Student: The target is a YheC/YheD family protein from Paenibacillus, with this sequence: MVQKGIRLLLHKGRPFDIRVMVQRNLKGQWEATGVAGRVAHPLKVVTNGSQGGTIYPVEVLLRPYTSPEKRTALIAAMHDIGVKSARQLSTAYPGLQEIGVDLALDRHLKPWILEVNTAPDPCPFTKLKDRRMINRIVQYGKAYGRIYHLKCMKAKQGVV

The starting minibinder is: SKAEEQFELVLRVLRKLLEAGLRAIAESGKEMPIRIRAAIPVPTDEPAPVSVILESPDEGRGLPITFRNGSLEEIEAYLEAQ

The two are predicted to dock like this:
Amino acid sequence: MVQKGIRLLLHKGRPFDIRVMVQRNLKGQWEATGVAGRVAHPLKVVTNGSQGGTIYPVEVLLRPYTSPEKRTALIAAMHDIGVKSARQLSTAYPGLQEIGVDLALDRHLKPWILEVNTAPDPCPFTKLKDRRMINRIVQYGKAYGRIYHLKCMKAKQGVV
Amino acid sequence: SKAEEQFELVLRVLRKLLEAGLRAIAESGKEMPIRIRAAIPVPTDEPAPVSVILESPDEGRGLPITFRNGSLEEIEAYLEAQ
Repeated sequence: MVQKGIRLLLHKGRPFDIRVMVQRNLKGQWEATGVAGRVAHPLKVVTNGSQGGTIYPVEVLLRPYTSPEKRTALIAAMHDIGVKSARQLSTAYPGLQEIGVDLALDRHLKPWILEVNTAPDPCPFTKLKDRRMINRIVQYGKAYGRIYHLKCMKAKQGVV
Repeated sequence: SKAEEQFELVLRVLRKLLEAGLRAIAESGKEMPIRIRAAIPVPTDEPAPVSVILESPDEGRGLPITFRNGSLEEIEAYLEAQ
């Protein structure tokens, strides 16, 4: 467990993390194409989507901790972390077209990078009621030749 | 500012971890995904001990770079020596 000592934000008593999807857009520029929260399964200590986490709009998870203006700024900051990470990594990996960045927020709303993955699974975004994120993710992936297998048998849509 | 310098250090460490992973995978002759698992505060103007695991889900070898409670500066120095 590499996250020992981080006091994470909670949703109904369970910790959550935030997935930022980052892709090259149709102009070849890095763009944060999705952000979603993942709440740990009650019987698991891991929020990773492979363990069957519950997916929420990130705004819903942040509402108890933030004013609307702070929430907007924090989401923008998380997008910025994703995009800057992708730009930096692409200097070492010129063929890179996508990354996933998993973030956590501590009780002071400070972001922490928990994971960076060069083959992210966007399937959790299919669990958001608003389909605009997953539609854009698929659109960009198709343009650079990535075909996603969008069956998340373990992930669930959160009850808002 | 110190917060900007710390963020740039985080980005450099991520890049160097990716480079180390790519070198290890190149020896196998296969292209594989890389997962950097960490606990890195971003952005912050105070350094903190971090833990990093570099791994390839499909390889299992050549990537067991593990730091527990190392500073970002220590991790960067190690990676530069590679």

All structures and binding effects discussed here are predicted rather than measured.

The first design makes the edit L14F in the binder's first helix, where leucine rests against target V116. Is it a stronger binder, a weaker one, or unchanged?

Tutor: Much weaker, by prediction, so the starting design remains our reference, the best so far and the basis for the next edits. The variant cannot be placed reliably on the target. One possibility is that a rigid aromatic ring does not fit where leucine sits.

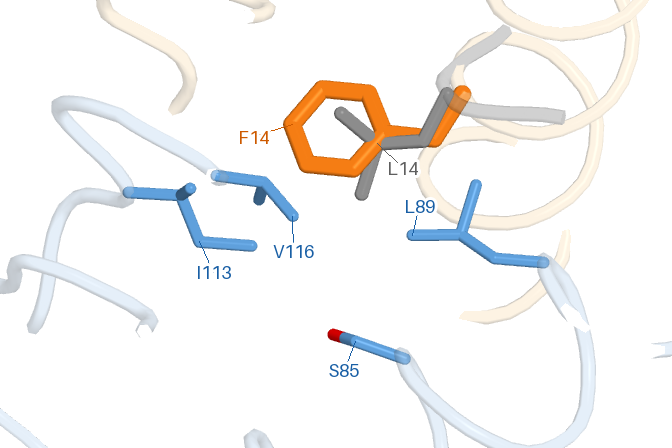
Binder edit L14F, with the old side chain in gray, the new one in orange, and target S85, L89, I113 and V116 in blue. Each close-up shows one of several predicted models, with close polar atoms joined by dashes; only those that persist from model to model count as bonds in the text.

Student: Binder I34 hydrogen-bonds through its backbone to target T118, and R35 forms a salt bridge with target E115. V42 touches target I81 and I113 and shares a backbone hydrogen bond with P111. Is binding preserved with I34L, R35Y and V42F?

Tutor: No, predicted binding falls sharply. Y35 meets target N117 instead of E115, F42 merely touches P111, and L34 reaches Y93 but loses its bond to the T118 backbone. New salt bridges elsewhere do not compensate. Disrupted backbone pairing may be the cause, though no single edit can be blamed.

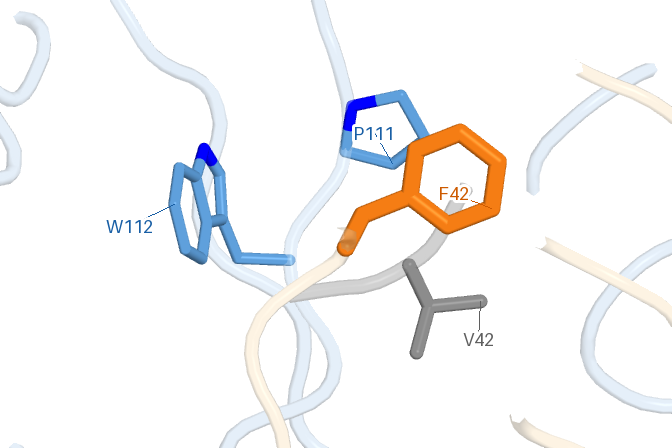
V42F near target P111 and W112, with the old binder overlaid on the new pose.

Student: Binder L18 lies against target L89 and Y93, loop residue P43 touches target P111, and E76, in the second helix, has no lasting contact. Would L18F, P43E and E76D strengthen the grip?

Tutor: Yes, the modelled grip is stronger, and all three edits enter the reference. F18 keeps the leucine's partners and adds target A92 and T118. E43 still touches P111 and forms a salt bridge with target K110, while D76 stays out of contact. Broader packing or charge pairing could help, but this design cannot separate them.

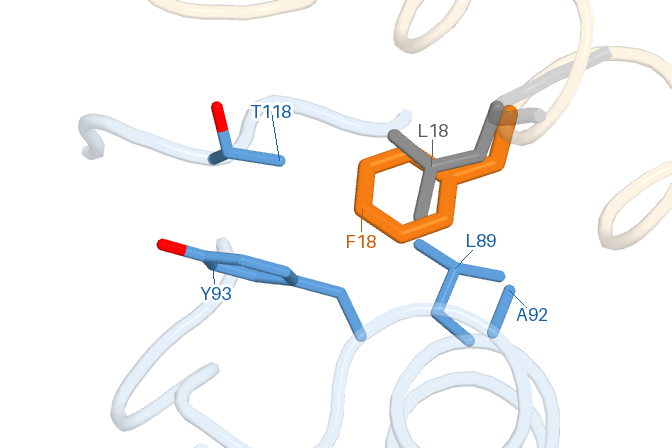
L18F among target L89, A92, Y93 and T118.

Student: Next come F18Y, in that same patch, R37I, at a strand position touching target E115, and I40A, where the backbone bonds to target I113. Stronger, weaker or no change?

Tutor: Weaker in the prediction, so the reference stands. All three positions keep their partners, although binder R35 stops packing against E115. The contacts explain little here. Burying tyrosine's hydroxyl, or removing a positive charge beside a glutamate, might carry a cost.

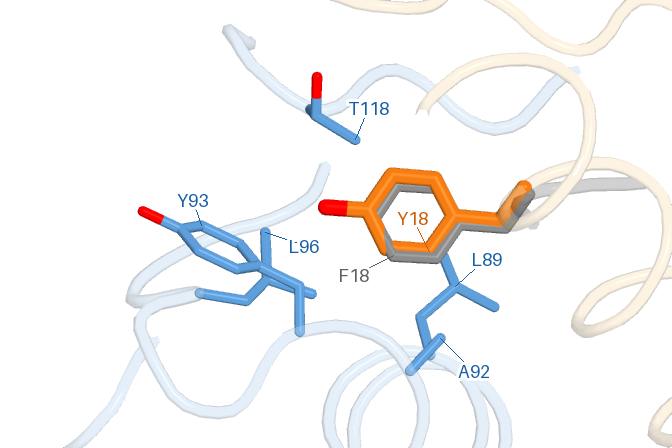
F18Y with target L89, A92, Y93, L96 and T118.

Student: Binder F7, in the first helix, leans on target I81 and K84, while I34 and A38 pair with the backbone of target T118 and L114. Does binding survive F7Y, I34H and A38L?

Tutor: It is predicted to be greatly reduced. Yet the backbone bonds persist, and Y7 adds hydrogen bonds to target D80 and the I81 backbone. Binder E43 loses its bridge to K110, but the contacts do not account for so large a drop. New hydrogen bonds need not help, since polar groups give up water to form them.

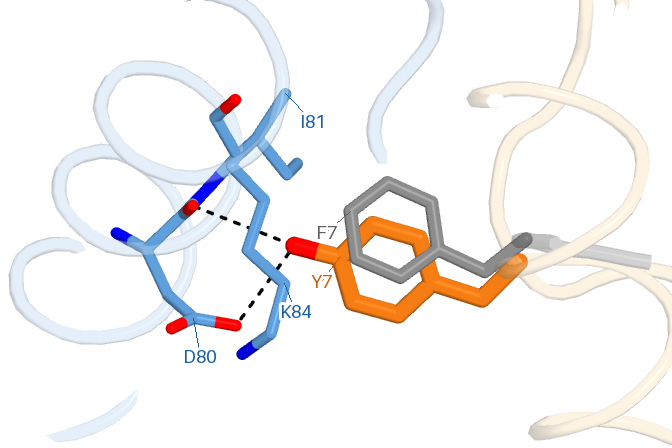
F7Y beside target D80, I81 and K84.

Student: Would L14R, replacing the leucine against target V116, tighten the binder's hold?

Tutor: No, the computed hold is far weaker, and no dependable bound arrangement emerges. Arginine is long and charged, probably a poor match for this largely nonpolar spot. Together with L14F, it suggests that the position is selective about shape.

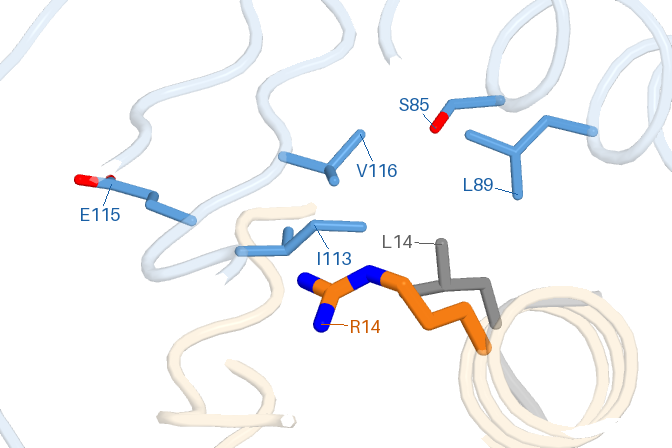
L14R with target S85, L89, I113, E115 and V116.

Student: How would you sort F7M, I34A and P41M: stronger, weaker or unchanged? In the reference, F7 touches target I81 and K84, I34 bonds to T118, and P41 rests on W112.

Tutor: Weaker, as modelled, and the binder shifts on the target. M7 now meets target I81 and I113, A34 only grazes T118 and A119, and M41 just brushes Q3. Binder L14 also moves from V116 to I113. Losing the hydrogen bonds at position 34 may loosen that end of the interface, though any of the edits could drive the shift.

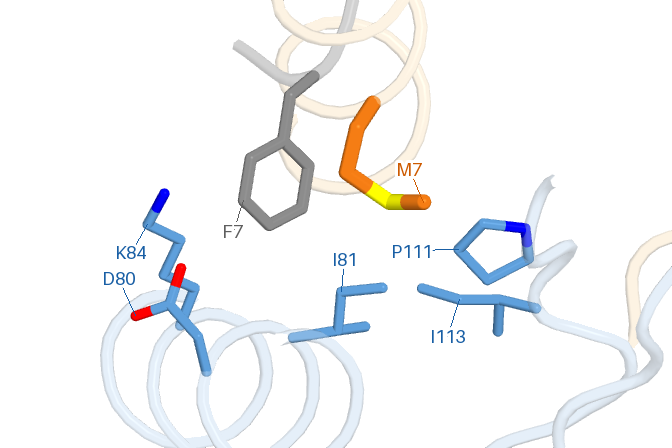
F7M with target D80, I81, K84, P111 and I113.

Student: G70 sits in the binder's third strand, with no regular target contact. Is binding preserved in the G70V variant?

Tutor: Preserved and improved, according to the prediction, so G70V joins the reference. V70 makes no stable contact either. Elsewhere, binder F18 gains target L96, while the R35 and E43 salt bridges disappear, as does the contact of E46 with target W112. Valine favors strands far more than glycine does, so it may act indirectly by steadying the binder's fold.

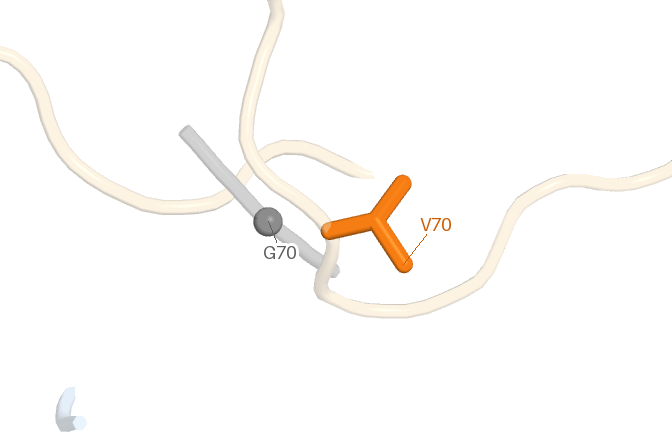
G70V, with no target residue near enough to be drawn.

Student: Would F7K, A38V and V50A improve the grip? F7 covers target I81 and K84, A38 pairs with the L114 backbone, and V50, in the second strand, has no consistent target partner.

Tutor: No, the expected grip is much weaker. K7 forms a salt bridge with target D80 but gives up the ring's packing. V38 keeps the backbone bond and presses against target I113 and L114, and A50 remains uninvolved. Lost nonpolar contact at position 7 is a plausible cause, though the other edits may contribute.

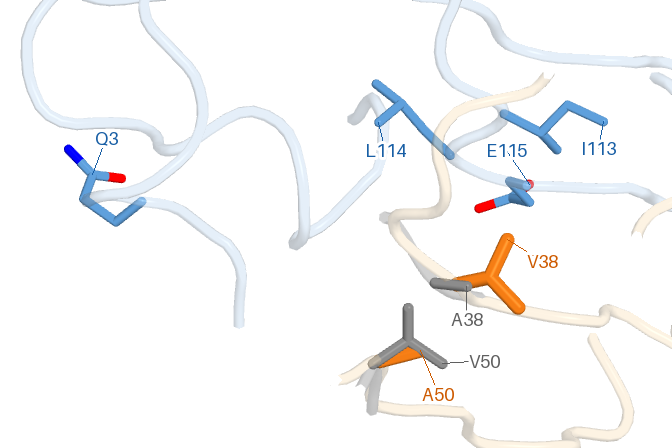
A38V and V50A, shown with target Q3, I113, L114 and E115.

Student: Binder F18 now touches target L89, A92, Y93, L96 and T118. Which bin does F18M belong in: stronger, weaker or no change?

Tutor: No real change is predicted, and the reference keeps F18. Methionine reaches the same residues except L96, while binder L22 loses touch with target A92. A flexible nonpolar chain seems to cover this patch about as well as a ring.

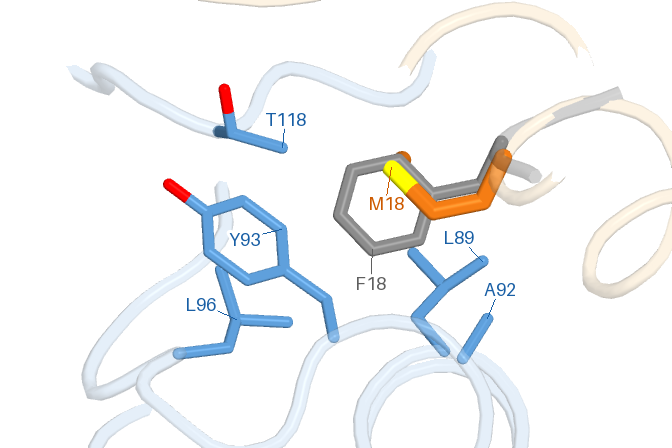
F18M among target L89, A92, Y93, L96 and T118.

Student: Binder L14 touches target V116, and V42 sits against I81, P111 and I113 while bonding to the P111 backbone. Loop residue A48 has no lasting contact. Is binding retained with L14S, V42A and A48W?

Tutor: No, it drops steeply in the prediction, and the binder's placement is too uncertain to read contacts from. Serine and alanine both shrink nonpolar side chains at the interface, which probably leaves gaps, although the added tryptophan could also matter.

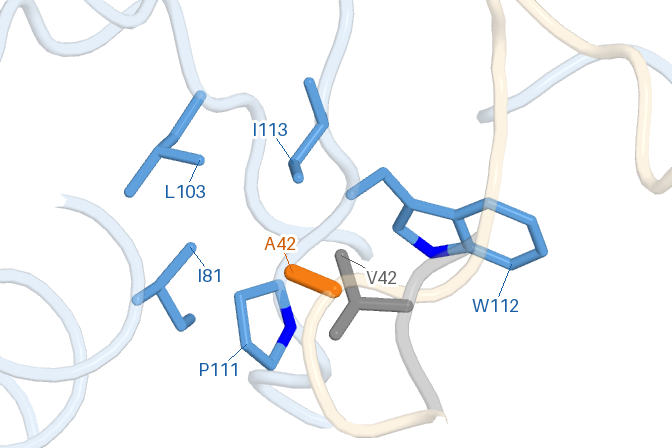
V42A with target I81, L103, P111, W112 and I113.

Student: Would F18M strengthen binding when combined with P33A and N69G? F18 covers the patch around target Y93, loop residue P33 touches target A119, and N69, in the third strand, has no steady partner on the target.

Tutor: No, modelled binding weakens. M18 makes the same contacts as before, and A33 only skims target T118 and A119. Since F18M alone is about neutral, suspicion falls on the other edits or the combination. Removing a proline and introducing a glycine could both make the binder floppier.

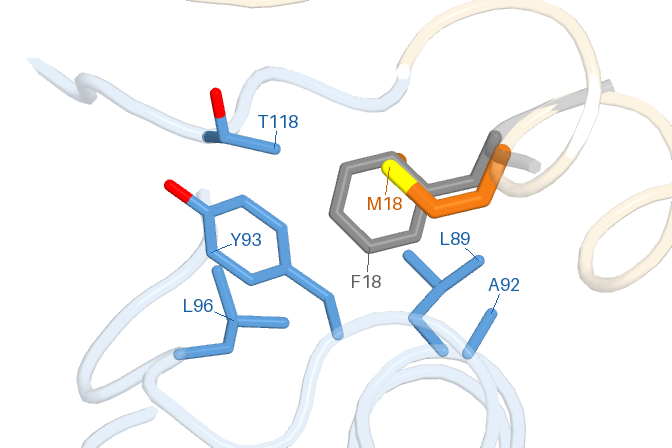
F18M in the combined design, with target L89, A92, Y93, L96 and T118.

Student: E19R reverses a charge in the first helix, where the glutamate touches target A92. Stronger, weaker or the same?

Tutor: About the same, by prediction, so E19 stays. R19 makes only glancing contact with A92, and binder F18 loses its own contact there. Neither side chain at position 19 forms a salt bridge with the target, which may be why the charge matters little.

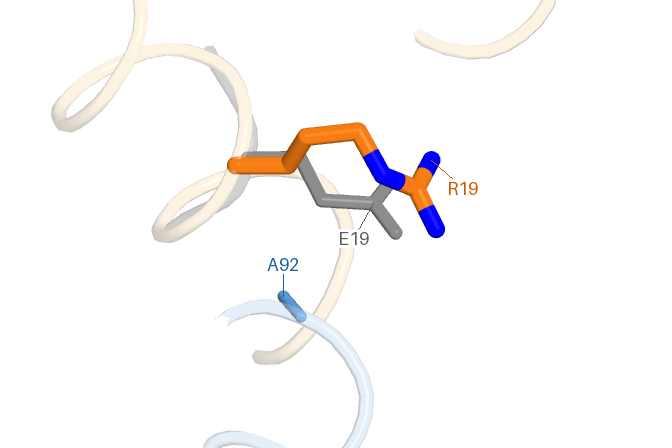
E19R next to target A92.

Student: F18L restores the original leucine where the ring spans target L89, A92, Y93, L96 and T118. Is binding preserved?

Tutor: Yes, predicted binding is essentially preserved, and the reference is unchanged. Leucine touches only L89 and Y93, which apparently suffices. That cautions against crediting the earlier gain to L18F alone, although V70 is now present and might alter what position 18 contributes.

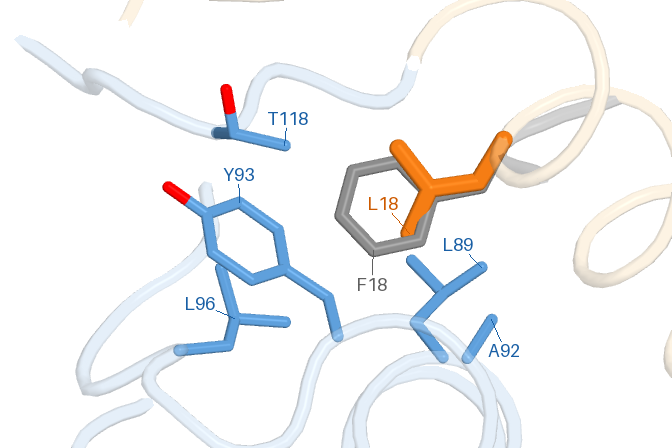
F18L with target L89, A92, Y93, L96 and T118.

Student: Binder L22, in the first helix, touches target A92, I40 pairs with the I113 backbone, and V50 has no regular contact. Would L22F, I40L and V50I give a firmer grip?

Tutor: No, the computed grip is far weaker, and the binder changes position. F22 finds no stable target partner, nor does I50. L40 lies against target W112 and L114 but loses the backbone bond to I113. Side-chain contact may be a poor substitute for that pairing, though the edit responsible is not isolated.

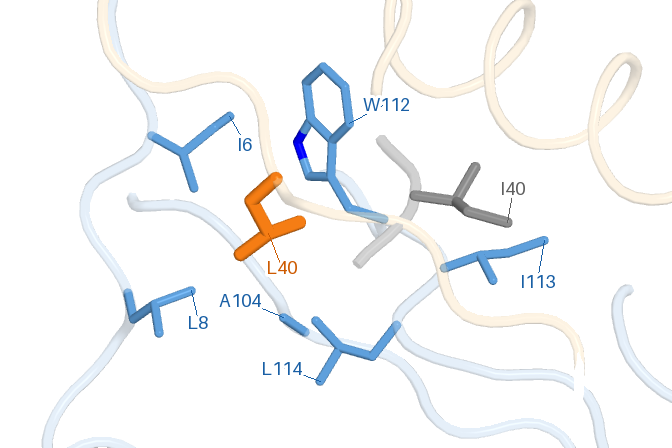
I40L near target W112, I113 and L114, with the old binder overlaid on the new pose.

Student: Take L14M, E19Y and I34F, where the old residues meet target V116, A92 and T118, respectively. Is that stronger, weaker or unchanged?

Tutor: Weaker, the prediction says. Y19 still touches A92 and F34 keeps the hydrogen bonds to T118, but M14 meets target I113 instead of V116. Binder F18 and L22 also lose A92. A slightly reseated helix would fit the other losses involving position 14, though three edits share this result.

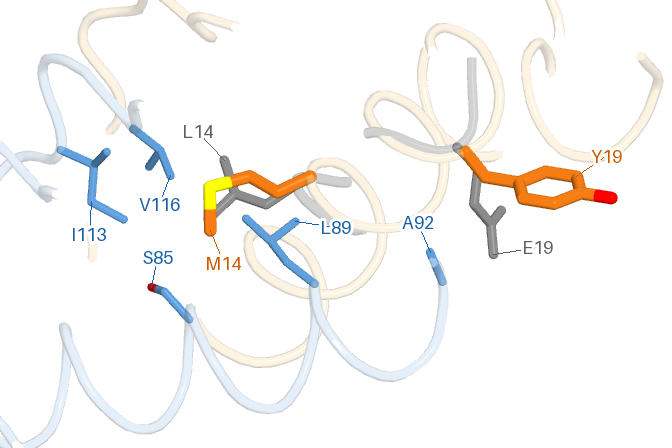
L14M and E19Y with target S85, L89, A92, I113 and V116.

Student: Does binding hold up with P33D, replacing the loop proline against target A119?

Tutor: Yes, it is expected to stay roughly level, and the reference keeps P33. Aspartate still touches A119. Proline's rigidity therefore seems dispensable, so the earlier loss involving P33A may owe more to fading contact or to N69G.

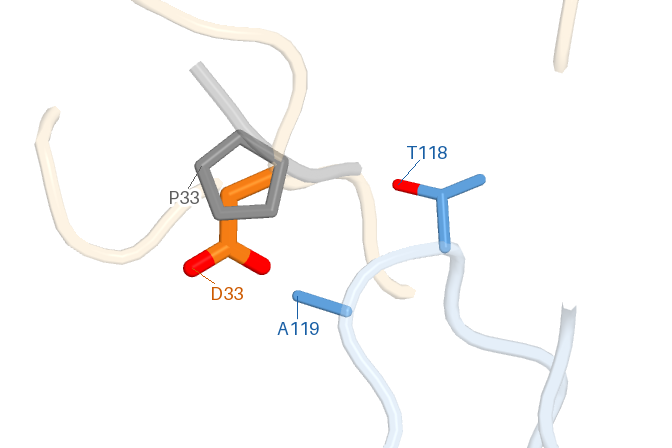
P33D beside target T118 and A119.

Student: Which design is best overall?

Tutor: The one carrying L18F, P43E, G70V and E76D, which is predicted to bind far better than the start and has a confidently modelled interface: SKAEEQFELVLRVLRKLFEAGLRAIAESGKEMPIRIRAAIPVETDEPAPVSVILESPDEGRGLPITFRNVSLEEIDAYLEAQ

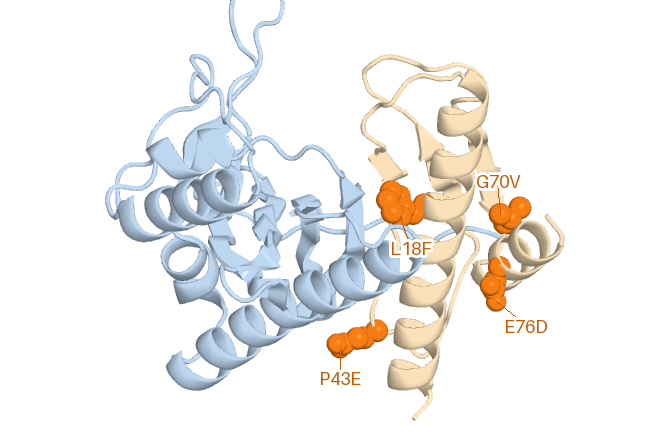
The whole final complex, with the target in pale blue, the binder in pale orange, and side chains that differ from the start as orange spheres.

Student: What does this target want from a binder?

Tutor: The predictions favor a nonpolar helix face alongside an extended stretch of paired backbone. On the helix, they favor phenylalanine at binder position 7, against target I81 and K84, and leucine at 14, against V116. Position 18, over target L89 and Y93, accepts phenylalanine, methionine or leucine. Binder L11 also lines this face, but is untested.

Along the extended stretch, binder I34, I36, A38, I40 and V42 hydrogen-bond to the backbone of target T118, V116, L114, I113 and P111, respectively. Keeping isoleucine at 34 and 40, alanine at 38 and valine at 42 looks safest, although edits there only appear in combinations. Away from the interface, strand-friendly valine is favored over glycine at binder position 70, while at the interface 19 and 33 tolerate the charge changes tried.

The predictions argue against a ring or a long charged chain at 14, and against combinations that shrink the nonpolar anchors or break the backbone pairing, even when they bring new salt bridges.